# A nanobody against a DUF1499 protein

Our target was a DUF1499 domain-containing protein from Anaeromicrobium, possibly just one domain of it. Its binding site combined a helix bearing I11, Y14 and K18 with nearby loops, including G4 to I6, Y38 to K41, and the stretch around Y126. The structures and binding effects here were all computed, not measured.

Target sequence: MKTGWIGLGAITVYTYSKNNSIPNNLGVHEGRLAKLPYARKGVSTQTNNFEKQIEPMKFKGSLEKSKERIKKIINRYSNSKIIKEEKNYLHVVFESSKMKFKDDVEFYFNEEKKIIDCRSVARVGYYDFKVNRKRYAKIREEYR

Starting nanobody: EVQLVESGGGLVQAGGSLRLSCVASGILLGLFSMAWYRQPPGNERDWVATIFGDDIEYADSVKGRFTVSRDNAKNTLYLQMNSLEPEDTATYYCWDDLFEIWGQGTLVTVSS

Structure prediction before any mutation:
């Protein structure tokens, strides 16, 4: 067996472990969600990368009303789970049906700007910004 | 240990062509997605193209000019760059989406 080479089995175990680990960079820091990774697996309202950029949603009434509206929409998705909720923040995990790949979706309710910022990133993957973009577009349409 | 080594960069006149190579060791390329990125002087790294299996996707700025291919026997990823423009000047990096590692990069300079 050759030293230093990695086979399909080790890749599978590594991928499974990564998919089941909550990223360390989630949350809001000084009004910012984390930057997107270099891999093409996410979208954000706060990125300068036009390919990965999505449009924020505007408040509908108060922060509290806007957050409850988002939660109502999220709860319609059977593949979603709200992992963390704070006054101005939601962390939701979406899970794919086949391989159970997890996406972390964060909403930041910015009281000063009256907008909802979002970051939606796959834990594992190289080609998942389209899924994250399509889901966000659907949520945004339902939010209108 | 997984290693990526880029080569094939150099100075080329506008309108010219170059082929970059990325030789991988420690892992077989066909088992995961790979990508090319480039870093223009004084800027952040920009995505160029991604390959996974037979699926290849390109940045809009390079579509029709750049082609990605893979030679599994040589464990090598290629970037064929045609119709080069001065704006293509950058250090080009090979990227492994699985372990999220970079090669050391190869400099491409396109003169007008």
């Amino acid at each position: 067996m050759k030293t230093g080479w990695i086979g399909l089995g080790a890749i599978t175990v590594y991928t499974y472990s990564k998919n089941n680990s909550i990223p360390n960079n989630l949350g809001v820091h000084e009004g910012r969600l984390a930057k997107l990774p270099y891999a093409r697996k996410g979208v954000s309202t706060q990125t300068n990368n036009f390919e990965k950029q999505i449009e924020p949603m505007k408040f509908k009434g108060s922060l509290e009303k806007s957050k409850e509206r988002i939660k109502k929409i999220i709860n319609r998705y059977s593949n979603s789970k709200i992992i963390k909720e704070e006054k101005n923040y939601l962390h939701v995990v979406f899970e794919s049906s086949k391989m159970k790949f997890k996406d972390d979706v964060e909403f930041y309710f910015n009281e000063e700007k009256k907008i909802i910022d979002c970051r939606s990133v796959a834990r594992v993957g190289y080609y998942d910004f389209k899924v994250n973009r399509k889901r966000y577009a659907k949520i945004r349409e339902e939010y209108r | 240990e997984v290693q990526l080594v880029e080569s094939g960069g150099g100075l080329v006149q506008a309108g010219g062509s170059l082929r970059l190579s990325c030789v991988a060791s420690g892992i077989l390329l066909g088992l995961f997605s790979m990508a090319w990125y480039r870093q223009p002087p004084g800027n952040e790294r920009d995505w160029v193209a991604t390959i996974f299996g037979d699926d290849i996707e390109y940045a809009d700025s390079v579509k029709g000019r750049f082609t990605v291919s893979r030679d599994n026997a040589k464990n090598t990823l290629y970037l064929q760059m045609n119709s080069l423009e001065p704006e293509d000047t950058a250090t080009y990096y090979c990227w492994d989406d699985l372990f999220e590692i970079w090669g050391q990069g190869t400099l491409v300079t396109v003169s007008s």

Numbering runs sequentially along each chain, rather than by an antibody scheme. Target residues are labelled as such; all others are the binder's.

## The helix and its neighbouring loops

We began with E57L and L98W. In CDR2, E57 formed a salt bridge with target R40 and touched target Y127, while L98 in CDR3 rested on target I11. This variant was predicted to associate far less readily than the starting design. It had no reliable pose, so the lost charge and the added bulk both remained suspects.

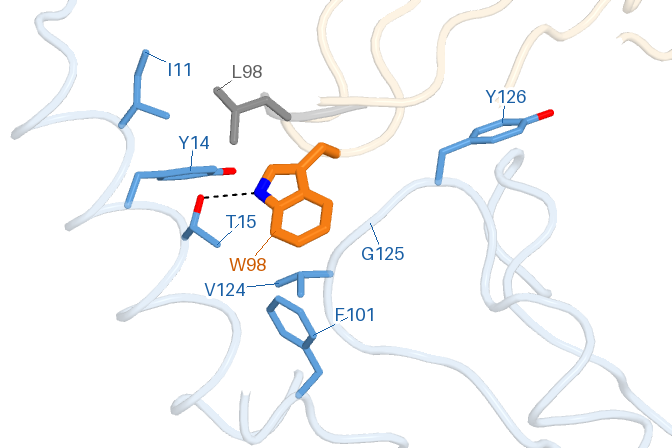
L98W near target I11, Y14 and Y126, with the old side chain gray, the new one orange and target residues blue. The close-ups each come from a single predicted structure, whose polar contacts are dashed; the text counts only contacts that most of the models share.

Through L28R and D97V, we changed a CDR1 leucine lying against target W5 and a CDR3 aspartate grazing target A39. Predicted affinity fell sharply, and the binder's placement became uncertain. Arginine may have suited the tryptophan poorly, but valine could also have been responsible.

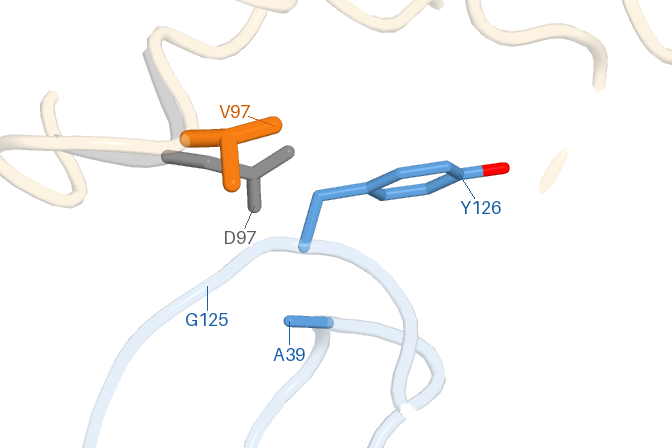
D97V beside target A39, G125 and Y126.

F52K replaced a CDR2 residue with no steady contact, and L98M replaced the leucine on target I11. The pair seemed to hurt modelled binding badly. No dependable pose emerged, although methionine is hydrophobic too, so perhaps shape mattered at position 98.

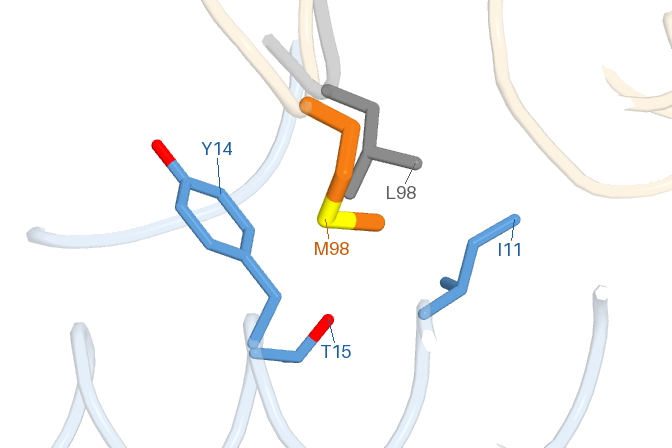
L98M beside target I11, Y14 and T15.

Next, E57Q neutralized the partner of target R40, and D97E lengthened the side chain near target A39. Incorporating them reduced predicted affinity. The pose was again unclear, though losing the salt bridge was a plausible cost.

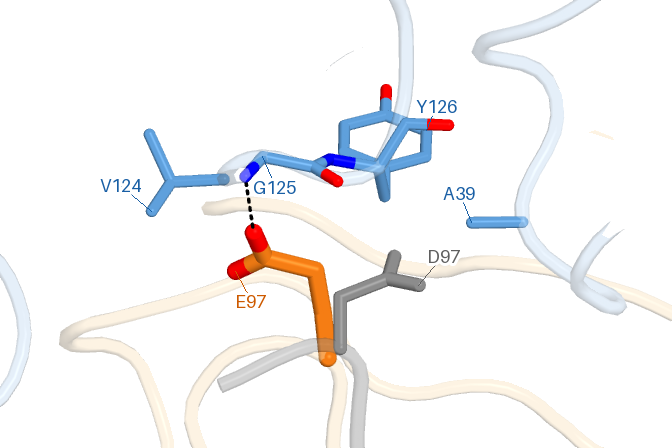
D97E near target A39, G125 and Y126.

L28F and L31V altered CDR1 residues on target W5 and I11, respectively. With them came T50N, at a threonine brushing target R40, and F52R, at the uninvolved phenylalanine. The modelled grip neither tightened nor loosened appreciably. Both CDR1 contacts survived, probably because the replacements stayed hydrophobic, and N50 and R52 reached target Y127 without a net benefit.

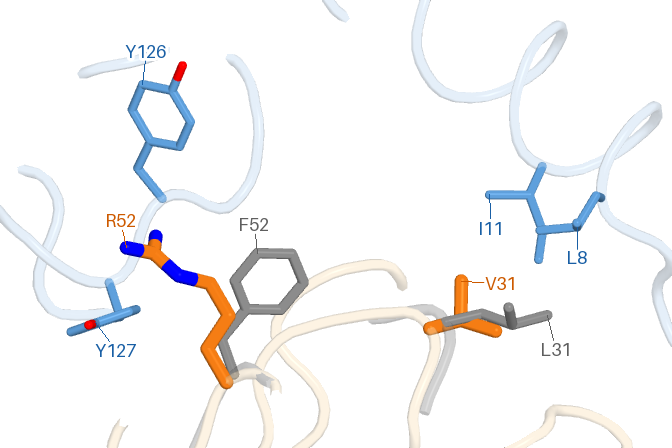
F52R and L31V with target L8, I11, Y126 and Y127.

L98Q and F99Y changed the leucine on target I11 and the phenylalanine against target I6 and Y14. This variant was expected to associate far less readily than the best design so far, still the original. Its pose was unresolved, but burying polar groups in that greasy patch could have been costly.

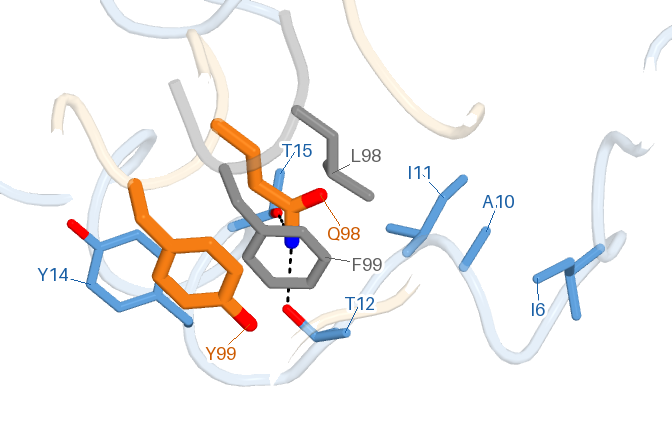
L98Q and F99Y among target I6, I11, Y14 and T15.

I27E, L31Y and L98A modified three residues that all met target I11, while W95M modified one skimming target A39. Computed affinity dropped steeply, with no convincing pose. Adding charge, adding bulk and removing packing around one isoleucine may have been too much together.

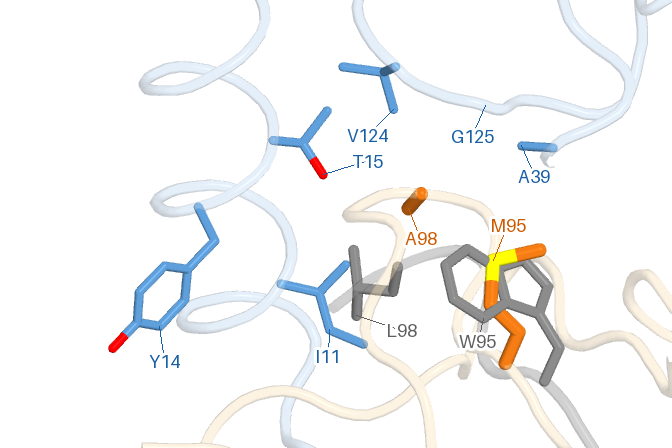
L98A and W95M near target I11, Y14 and A39.

E57R reversed the charge facing target R40, and L98Y put a ring in place of the leucine on target I11. In the prediction, the changes appeared very harmful. No trustworthy pose was found; repulsion between arginines and crowding at the helix were both possible.

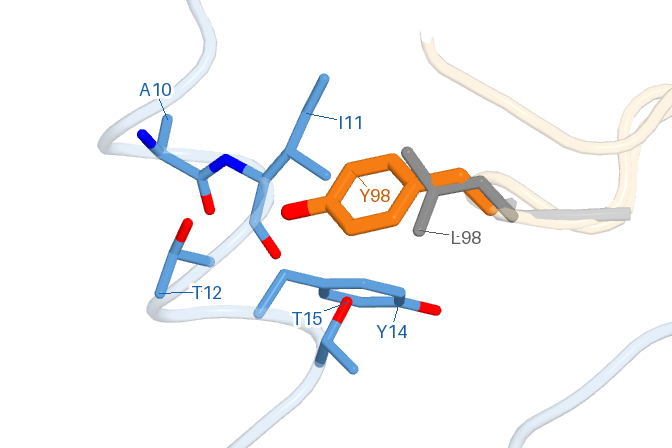
L98Y near target I11, Y14 and T15, with the variant laid onto the earlier design's pose.

## The loop around target Y126

L29I and G30E changed CDR1 positions without steady contacts. They came with S33A and D97E, whose original residues only grazed target Y126 and A39, respectively. Incorporating all four left predicted affinity about the same. Positions 29 and 30 stayed uninvolved, but A33, T50 and E97 now leaned on target Y126, and E97 hydrogen-bonded to the backbone of target G125. This tolerance of D97E hinted that E57Q had been the earlier problem.

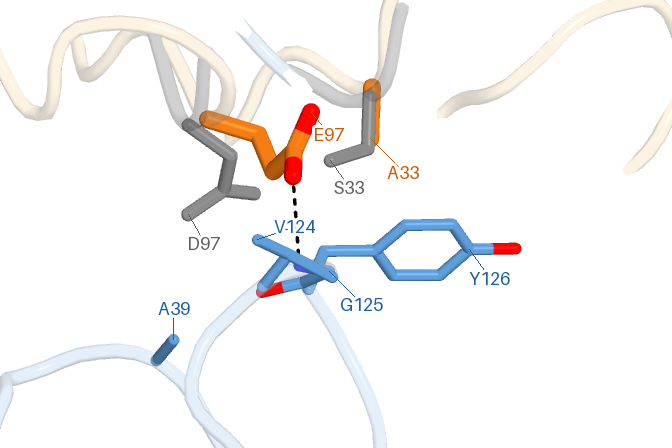
D97E and S33A around target G125 and Y126.

Still on the starting design, F32I replaced a residue with no lasting contact, and S33A again replaced the serine at the edge of target Y126. The predicted grip tightened, making this the best design so far. I32 only brushed target I11, while A33 and T50 settled against target Y126. I27 gained target I6 and W95 gained target Y38, although E100 lost its salt bridge to target K41. Alanine probably suited the aromatic ring, but since S33A had just appeared in a neutral variant, F32I may have mattered too.

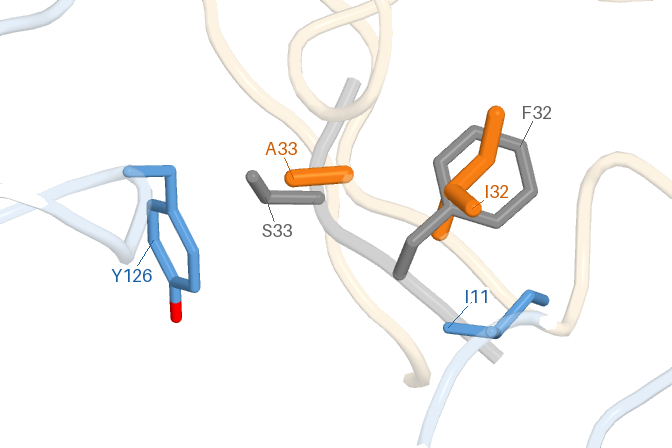
S33A and F32I with target I11 and Y126.

On that design, D55K changed a CDR2 residue lacking steady contacts, and D97T changed the aspartate now lying against target Y126. The variant was predicted to associate far more readily than the best design so far, and both edits were kept. T97 held the same contact, and K55 made no steady one. A small, uncharged side chain may have been easier to bury against tyrosine, though the contacts alone did not explain the gain or show which edit supplied it.

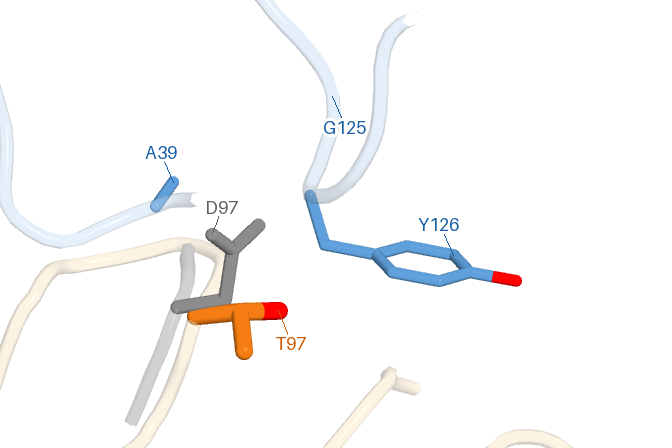
D97T beside target A39, G125 and Y126.

## The target's N-terminal loop and the CDR contacts

G26V modified a glycine whose backbone hydrogen-bonded to that of target I6, and L28W enlarged the leucine on target W5. Predicted affinity fell a long way. V26 touched target W5 and I6 but lost the hydrogen bond, and W28 lost steady contact. New interactions, including a backbone bond from S25 to target G4, did not compensate. The added bulk probably shifted the pairing of the two backbones.

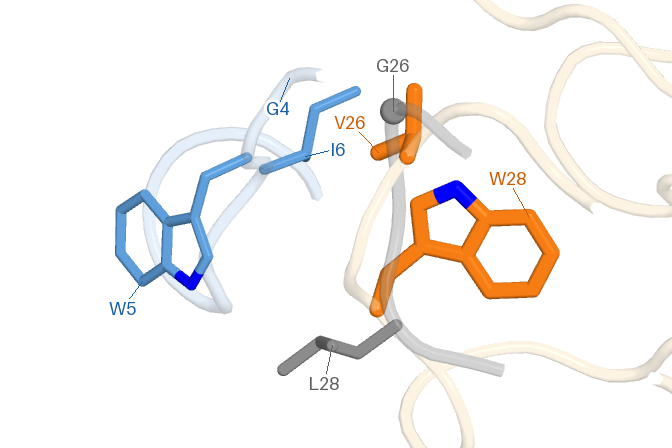
G26V and L28W beside target G4, W5 and I6.

The next variant combined L28E, F52Y, E57V and F99L. The old residues met, in order, target W5, target Y126 (by now), target R40, and target I6 and Y14. The combination seemed to hurt computed binding severely. E28 stayed on target W5 and gained a salt bridge to target K2, and Y52 kept its contact. However, V57 lost target R40 and L99 lost target I6, and those losses may have outweighed the new charge pair.

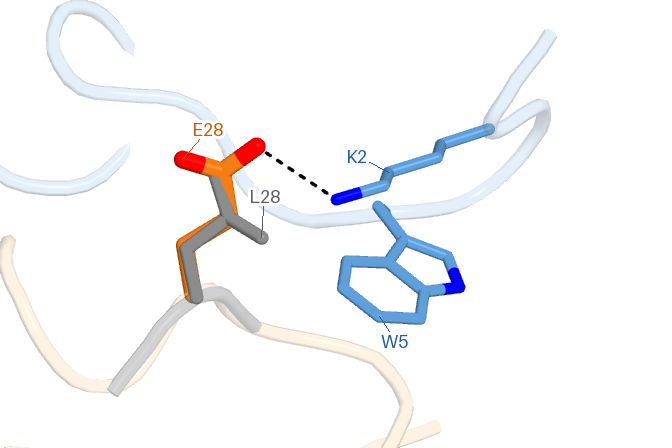
L28E with target K2 and W5.

G30E, M34I and D54T altered positions without steady contacts, while T50V altered a threonine against target Y126. Incorporating them boosted predicted affinity, and all four were carried forward. Only V50 touched the target consistently, plausibly offering the ring a methyl in place of a hydroxyl. The others may have acted indirectly. E100 also regained a salt bridge with target K18, but so it had in the two preceding variants.

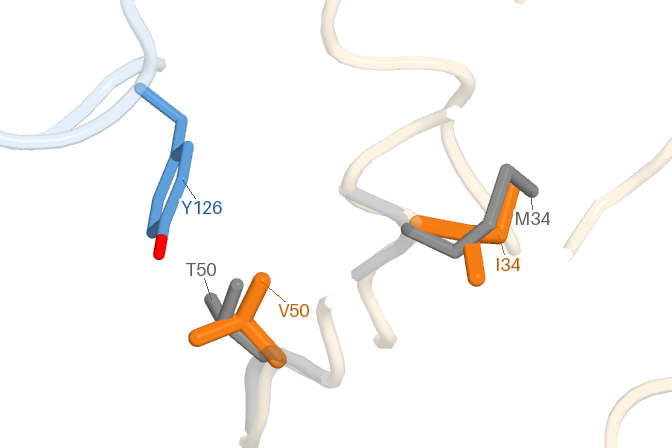
T50V and M34I, shown with target Y126.

From there, F52I and T97M replaced two residues that both pressed on target Y126. The modelled grip loosened greatly. I52 scarcely reached the ring, while M97 spread across target G125 and Y126. Either the lost aromatic surface or the longer methionine could have upset the fit.

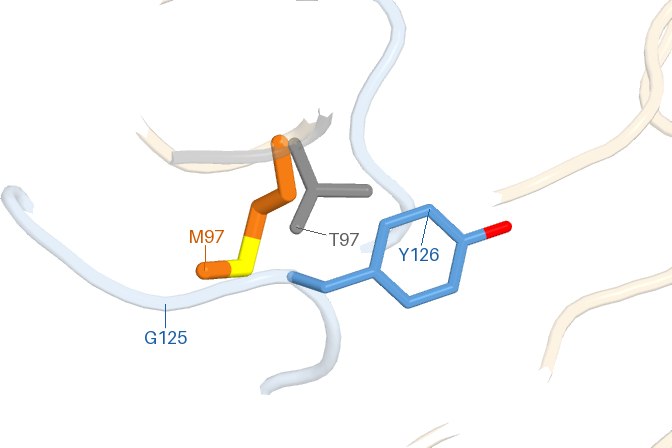
T97M against target G125 and Y126.

G26H changed the glycine paired with target I6, and T97I changed the threonine on target Y126. This variant was expected to associate far less readily than the best design so far. H26 kept the backbone bond, added one to target G4 and touched target W5. I97 retained its contact, but L31 lost target G7. The extra contacts did not pay, perhaps because one or both positions had little room.

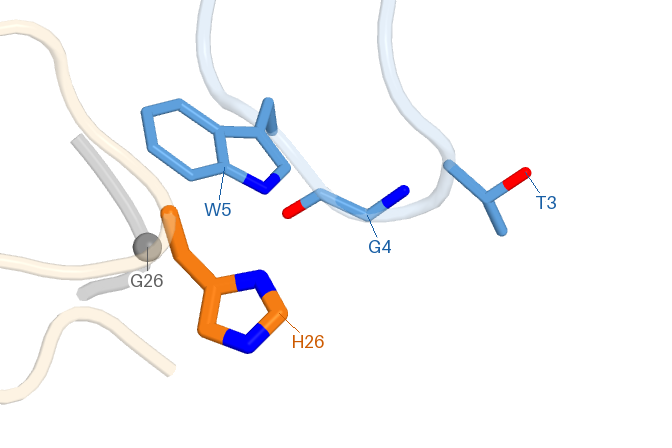
G26H beside target T3, G4 and W5.

Through L28M and F99P, we modified the leucine on target W5 and the phenylalanine spanning target I6 and Y14. Predicted affinity fell heavily. M28 held its contact, but P99 reached only target I6. L98 slipped from target I11 to T15, W95 left target Y38, and the bridge from E100 to target K18 broke. Proline probably reshaped CDR3, and new contacts from E1 and V2 did not make up for it.

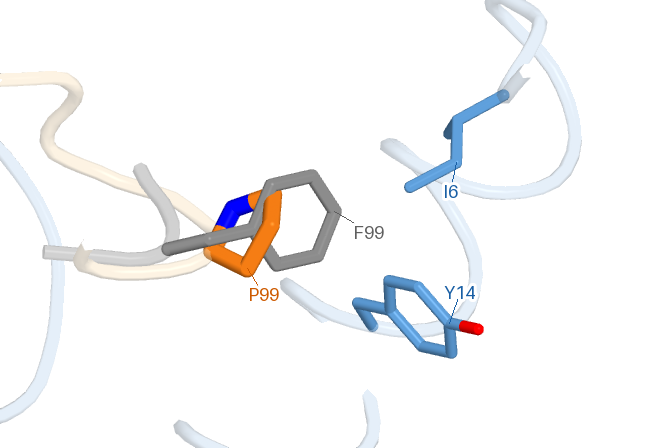
F99P with target I6 and Y14.

## What this target wants

The best design overall carried G30E, F32I, S33A, M34I, T50V, D54T, D55K and D97T. It was predicted to bind far better than the start, with a confidently modelled interface.

Final nanobody: EVQLVESGGGLVQAGGSLRLSCVASGILLELIAIAWYRQPPGNERDWVAVIFGTKIEYADSVKGRFTVSRDNAKNTLYLQMNSLEPEDTATYYCWDTLFEIWGQGTLVTVSS

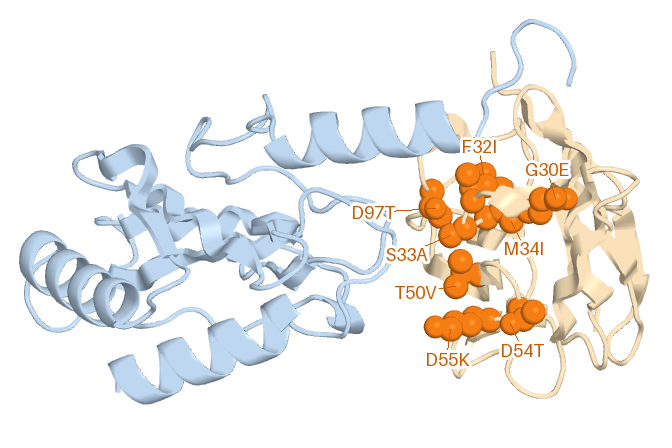
The final complex, with the target pale blue, the binder pale orange and side chains that differ from the start as orange spheres.

The predictions favor hydrophobic I27, L31, L98 and F99 over target I6, I11 and Y14, with glycine at 26 for backbone pairing and leucine, or possibly phenylalanine, at 28 on target W5. Around target Y126, they favor compact, uncharged A33, V50 and T97 beside aromatic F52. Y37, R45, W95 and W102 surround target Y38, W47 meets target R40, and acidic E100 pairs with target K18.

They argue against enlarging 26, putting long side chains in place of T97, or replacing L98 or F99. Every variant that changed E57 also fared worse, although its salt bridge was not among the final contacts. Since edits always came in groups, these preferences remain inferences, and more contacts often did not mean better predicted binding.